Biochemist: The target is a SufE family protein from a Calditrichota bacterium: MTIEEKIEEYADTFSFLEGLDKMEYLVDLAKKAPGLPPEERNEANRVTGCASETWVSVRGTPEDVVIQGDSEALIVKGMLYMLSDTVNHHTRDEILALDEQHLLESYGLGGSITNKRMNGFASALLKIKNQLQKL

The starting design is an 87-residue minibinder: MTDEDRQIAVLEMSQMAKEDGESAEEVLDLLTTLLKEAGFEELAEAVKNGENPVELLEKIMKKRGVSDEEIEAASKKLFKLLKELRQ

Co-folded model of the target and the binder:
């Protein structure tokens, strides 16, 4: 599936949910997420734009990218899992093309998440993009 | 999705509002509103009135068969949130 098709699939799911139910779904996604091993929850991987302690790591090749994320907030961890499920095993260039400022809106979460939280998620994707440049 | 997921979501949304700079009154109003929407009306009243809300949460979760580990995690989140709102 393309990145765009995965985003639309999540957006369809969220379209059947209201307010609190959207957040419950993200918590449920977080429980499926493996997270990061303790040694990767470090300052180099830390996202500075999030109030909750949040980490991202990138590995693979420019042709086959794998991202992982973790957070002390389960709602944030769920959003990072959704992002990883969306972009993993796609190319660096495909991921760099994502609009970090509007991605949560594309998932159908724009009205459910405050601007500060949208900015925190955008910061996580920006950190991922910066790490991707080094592949 | 479970009642525990719903409780966690309510507590985290309230914590996020506090971290975003909402006033203690606004966060408390949000917490009680979300608890009522989630079906925890008795807990919402205990939070509003300050009458042993953490103890009530534990009692409700025990009655529903929630594990001790999950009860402790939820209780710590609620206790920490309420303590921070009083500062």
């Amino acid at each position: 599936m393309t990145i765009e098709e995965k985003i639309e699939e999540y957006a369809d799911t969220f379209s059947f949910l209201e307010g609190l139910d959207k957040m419950e779904y993200l918590v449920d996604l977080a429980k499926k997420a493996p997270g990061l091993p303790p040694e990767e929850r470090n300052e180099a991987n830390r996202v500075t734009g999030c109030a909750s302690e949040t980490w991202v790591s990138v590995r693979g090749t420019p042709e086959d990218v794998v991202i992982q994320g973790d957070s002390e907030a389960l709602i944030v961890k769920g959003m990072l899992y959704m992002l990883s499920d969306t972009v993993n095993h796609h190319t660096r260039d495909e991921i760099l093309a994502l609009d970090e400022q509007h991605l949560l809106e594309s998932y159908g979460l724009g009205g459910s998440i405050t601007n500060k939280r949208m900015n925190g998620f955008a910061s996580a994707l920006l950190k991922i993009k910066n790490q991707l440049q080094k592949l | 999705m479970t009642d525990e997921d719903r409780q966690i979501a309510v507590l985290e949304m309230s914590q996020m509002a506090k971290e975003d700079g909402e006033s203690a009154e606004e966060v408390l109003d949000l917490l009680t509103t979300l608890l009522k929407e989630a079906g925890f009306e008795e807990l919402a009243e205990a939070v509003k009135n300050g009458e042993n809300p953490v103890e009530l949460l534990e009692k409700i979760m025990k009655k529903r068969g929630v594990s001790d580990e999950e009860i402790e995690a939820a209780s710590k989140k609620l206790f920490k949130l309420l303590k921070e709102l009083r500062q």

How does it sit?

Structural biologist: Mainly through its first helix. Near the N-terminus, binder D5 forms a salt bridge with target K31, and binder R6 with target D21 and E24. In the middle, binder I8, A9, E12 and M13 cover target M23, V27, L74 and I75. Further along, binder E19 and D20 pair with target R117. All structures and binding effects here are computed, not measured.

Biochemist: Does R6Y retain, exceed or fall short of the starting design's binding?

Structural biologist: It is predicted to fall far short. Binder R6 offers a positive charge to the acidic target residues D21 and E24, whereas the tyrosine mutant has no reliable docking position. A rigid, neutral ring probably suits that patch poorly.

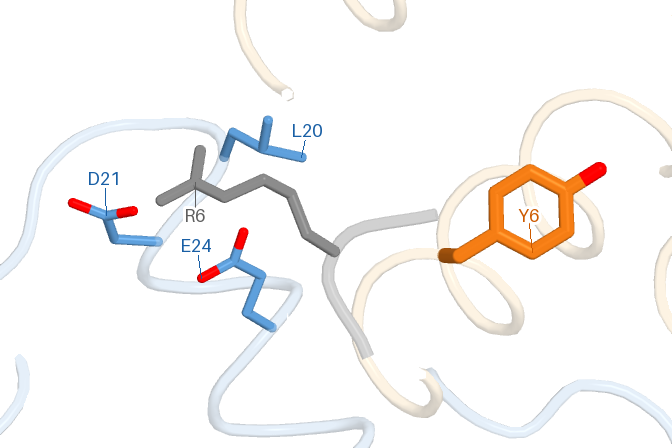
R6Y overlaid on the earlier pose near target L20, D21 and E24, with the old side chain gray, the new one orange and target residues blue. These views use one predicted model apiece and draw its polar contacts as dashes; a bond that most other predictions lack is treated as absent in the text.

Biochemist: True or false: E19W/D20E boosts affinity.

Structural biologist: False; predicted affinity goes down. Tryptophan trades binder E19's salt bridge with target R117 for contact with target S52 and A73. Glutamate at 20 still touches R117, but lacks the aspartate's salt bridge and its hydrogen bond to target T114. Either loss could be responsible.

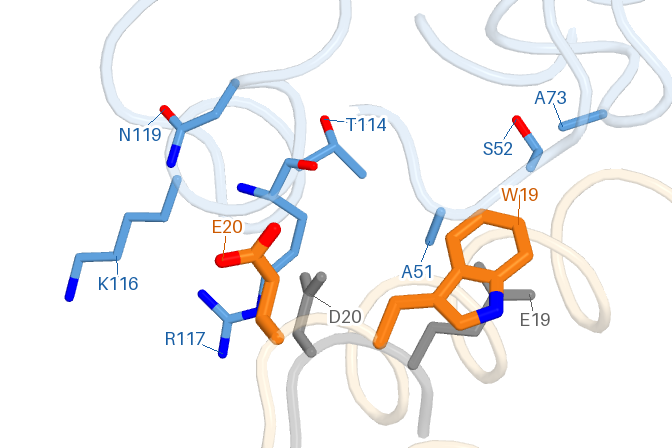
E19W/D20E beside target S52, A73, T114 and R117.

Biochemist: What does D20Y do to complex formation?

Structural biologist: It is predicted to disfavour it strongly, with no trustworthy pose. Binder D20 engages both target T114 and R117 while lying against target K116. Tyrosine is bulkier and uncharged, which suggests this basic site prefers a compact acid.

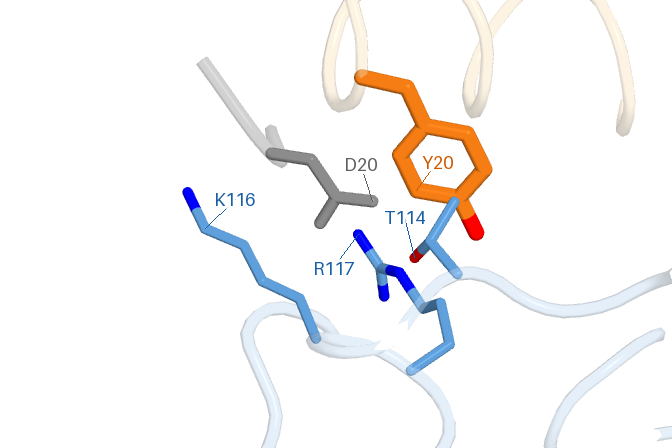
D20Y overlaid on the earlier pose near target T114, K116 and R117.

Biochemist: Does E12W undermine what the template, our best design so far, does well?

Structural biologist: Yes, severely, in the prediction. Binder E12 lies against target A73 and hydrogen-bonds to the backbone of target L74 and I75. The mutant cannot be placed with confidence. Backbone NH groups at a helix's start welcome a carboxylate, and tryptophan presumably cannot fill that role.

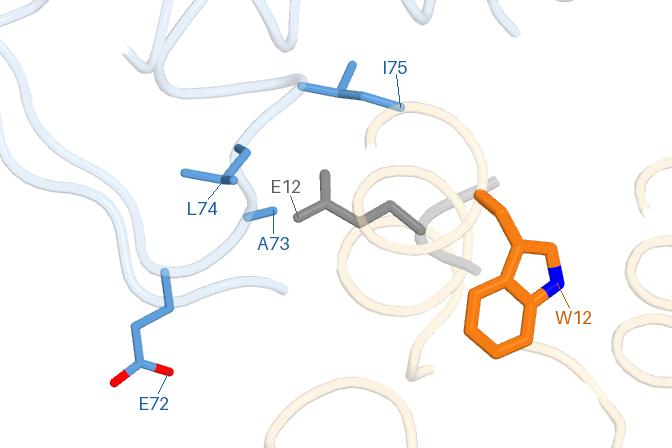
E12W overlaid on the earlier pose near target A73, L74 and I75.

Biochemist: How does E19R/D20A compare with the template?

Structural biologist: Its predicted binding falls well short, and its placement is uncertain. Both acids that pair with target R117 are gone, and a positive charge takes the place of one. Lost attraction and added repulsion are plausible causes, but can't be separated.

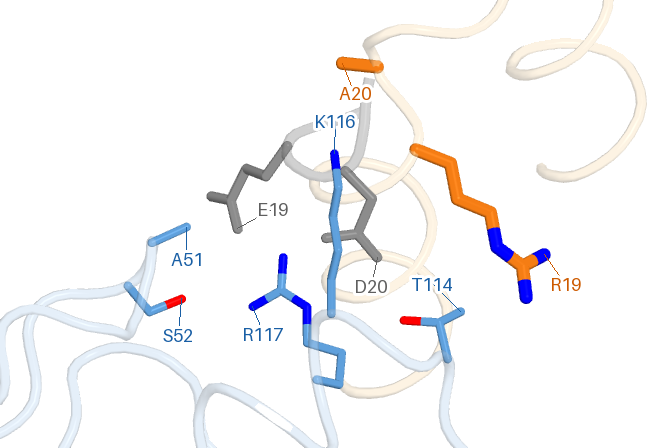
E19R/D20A overlaid on the earlier pose near target A51, T114 and R117.

Biochemist: True or false: V10A raises affinity.

Structural biologist: True, predicted affinity goes up, and this becomes the template. Binder V10 rests against target L20, while alanine only grazes it. Reduced contact doesn't explain a gain, though alanine does favour a helix more than branched valine.

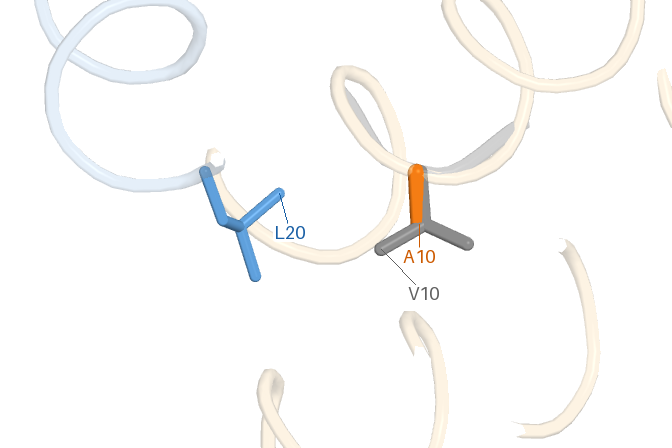
V10A beside target L20.

Biochemist: What is the outlook for the complex with E4F/D5A?

Structural biologist: Its formation is predicted to be favoured, so both replacements carry forward. Binder E4 has no steady partner, whereas phenylalanine reaches target L74. Alanine at 5 keeps contact with target V27, giving up the salt bridge to target K31 but also removing a negative charge near target D28. Added hydrophobic contact or reduced repulsion could each contribute.

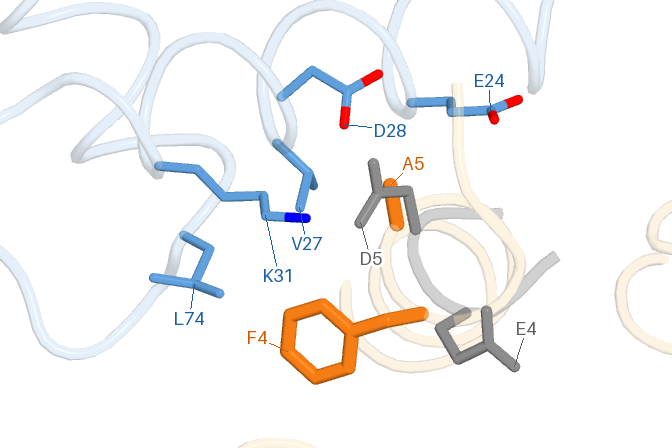
E4F/D5A among target V27, D28, K31 and L74.

Biochemist: Does F4I/E37M undermine the template?

Structural biologist: No, it is predicted to keep pace, and the template stays. Isoleucine loses the phenylalanine's contact with target L74 and just brushes target K31. Methionine, on the binder's second helix, meets target L20 as glutamate does, and binder R6 also picks up L20. So the ring at 4 may be dispensable, unless those changes compensate.

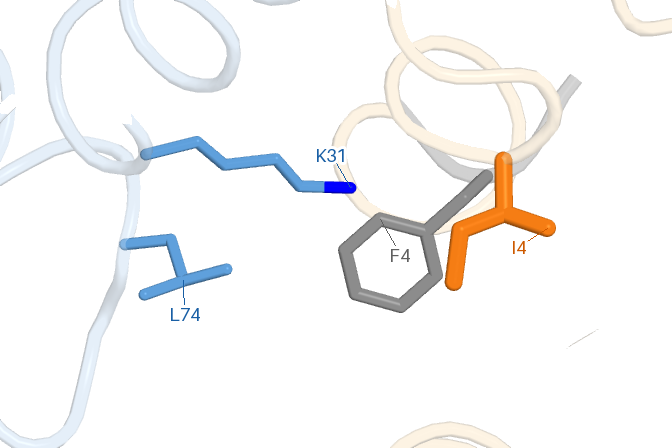
F4I near target K31 and L74.

Biochemist: Does I8Y/D20I retain, exceed or fall short of the template's binding?

Structural biologist: It falls far short in the prediction, with no dependable pose. Binder I8 nestles against target V27 and L74, where tyrosine may be too large. Isoleucine at 20 cannot reproduce the polar bonds to target T114 and R117. Since D20Y alone is damaging, I8Y need not be the cause.

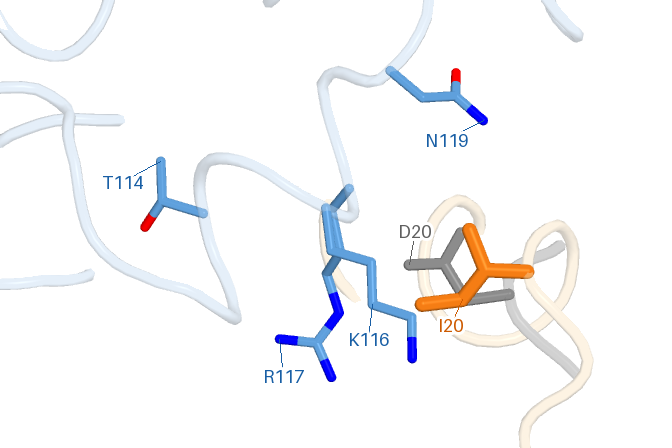
D20I near target T114, K116 and R117.

Biochemist: True or false: R6E/I8P improves affinity.

Structural biologist: False; predicted affinity drops sharply, and the docking is unresolved. Glutamate would put a negative charge beside target D21 and E24. Proline tends to disrupt helices, and displaces the isoleucine covering target V27 and L74. Either might suffice.

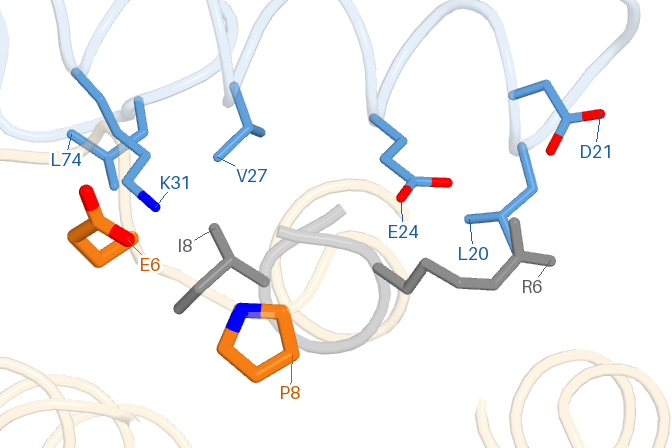
R6E/I8P overlaid on the earlier pose near target D21, E24, V27 and L74.

Biochemist: How does E70D affect complex formation?

Structural biologist: It is predicted to leave it essentially unaffected, so the template stands. From the binder's fifth helix, either acid forms a salt bridge with target K31. The lysine's flexibility probably accommodates the shorter side chain.

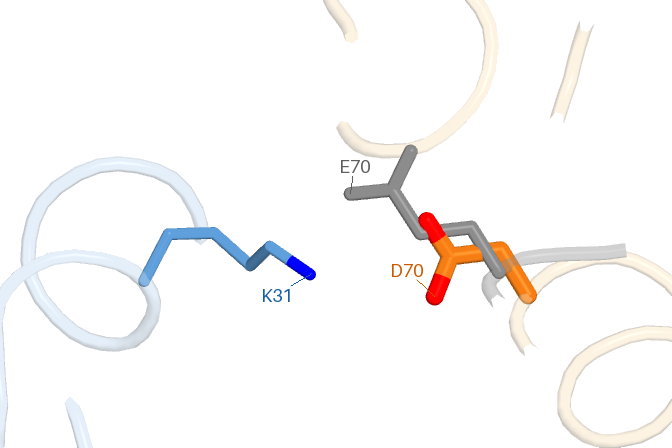
E70D beside target K31.

Biochemist: Does E37Q undermine the template's hold?

Structural biologist: No, predicted binding keeps pace, without displacing the template. Binder E37 leans on target L20, while glutamine only skims it, and binder E19 loses contact with target A51. Neither contact seems decisive, nor does the charge at 37.

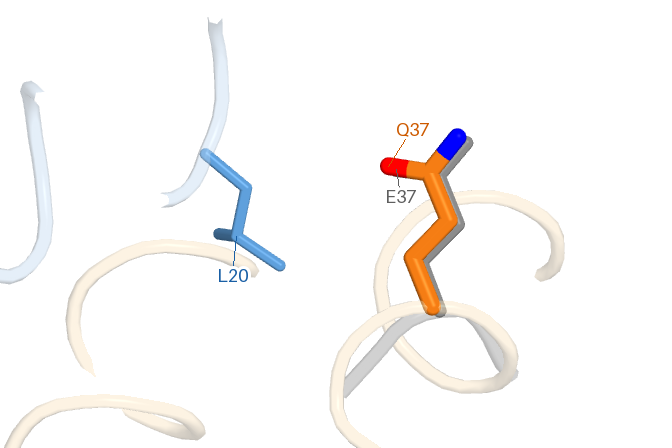
E37Q beside target L20.

Biochemist: Where does M1F/A9G stand against the template?

Structural biologist: Far short of it in predicted binding. Phenylalanine extends binder M1's contact with target E24 to target D21 and Y25. But glycine loses binder A9's seat on target M23 and E24, making only glancing contacts. Further along, binder M16's backbone hydrogen bond and binder D20's salt bridge, both to target R117, disappear. Glycine may loosen the helix, though neither replacement appears alone.

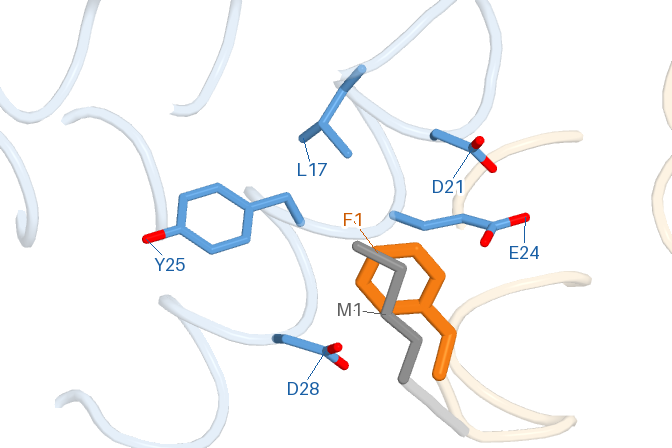
M1F near target D21, E24 and Y25.

Biochemist: True or false: R6M/E37V boosts affinity.

Structural biologist: False; predicted affinity declines. Methionine lies against target L20 and E24 but cannot form the arginine's salt bridges, and valine scarcely reaches L20. Because position 37 tolerates other replacements, I suspect the lost positive charge, though this pair doesn't prove it.

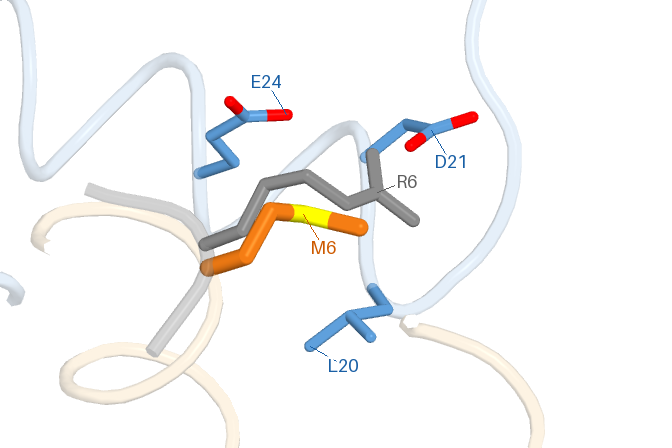
R6M near target L20, D21 and E24.

Biochemist: What do you predict for complex formation with T2S/A73E?

Structural biologist: It is predicted to be favoured, making this the template. Binder T2 only brushes target E24, D28 and K31, whereas serine hydrogen-bonds to K31. Binder A73 has no steady contact, and glutamate there lightly touches target L74. Binder R6 meanwhile loses its salt bridge to target D21. The new hydrogen bond is a plausible contributor, but isn't isolated.

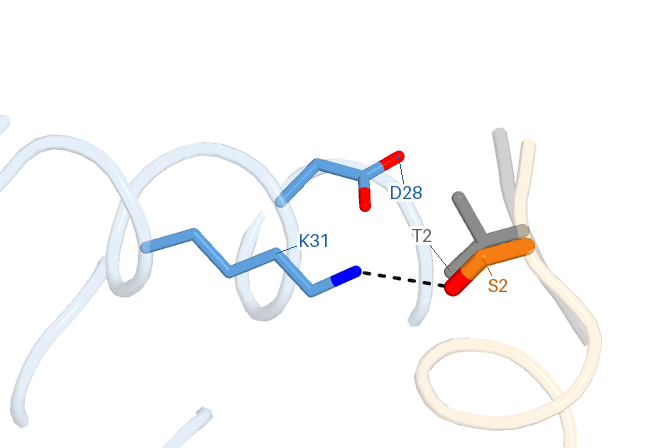
T2S near target D28 and K31.

Biochemist: Does E22A/K76R undermine the template?

Structural biologist: No, it keeps pace in the prediction, and the template is unchanged. Neither binder position makes steady contact with the target, before or after. Binder R6 regains its salt bridge to target D21, so that particular bond appears to matter little.

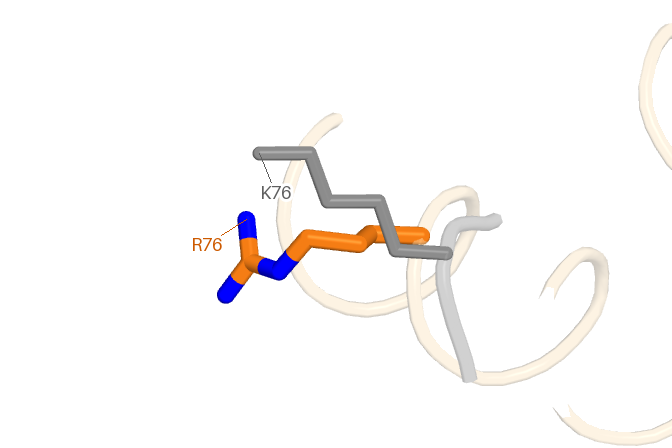
K76R, with no target residue close enough to be drawn.

Biochemist: Which design comes out best overall?

Structural biologist: The one carrying T2S/E4F/D5A/V10A/A73E, predicted to bind far better than the start, with a confidently modelled interface: MSDFARQIAALEMSQMAKEDGESAEEVLDLLTTLLKEAGFEELAEAVKNGENPVELLEKIMKKRGVSDEEIEEASKKLFKLLKELRQ

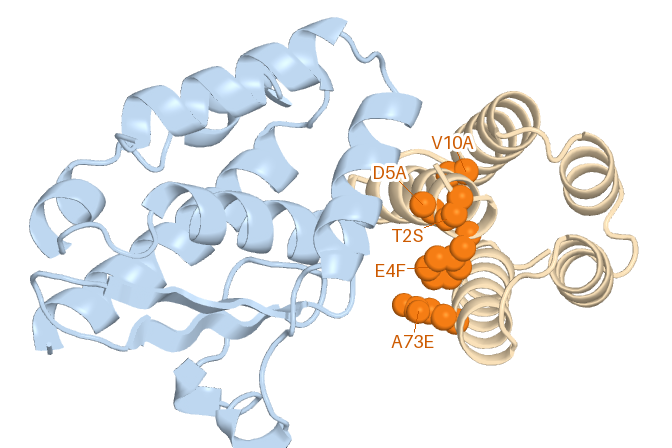
The whole final complex, with the target pale blue, the binder pale orange and side chains that differ from the start as orange spheres.

Biochemist: What does this target want from a binder?

Structural biologist: The predictions favour a helix with a largely hydrophobic face and well-placed polar anchors. Binder F4, A5, I8, A9 and M13 cover target L20, M23, V27 and L74. Binder E12 hydrogen-bonds to the backbone of target L74 and I75, and binder M16 lies against target I75 and R117. Acids at binder 19 and 20 pair with R117, with aspartate at 20 also bonding to target T114. Arginine is preferred at binder 6, beside target E24, and alanine over valine at 10. At the edges, binder S2 bonds to target K31, and binder K77 to the backbone of target E72. Binder positions 22, 37, 70 and 76 show some latitude.

The predictions argue against bulky aromatics at binder 6, 12 and 20. On the less direct evidence of paired replacements, they also discourage proline or glycine in the contact helix, an acid facing target E24, and removing the acids that face target R117.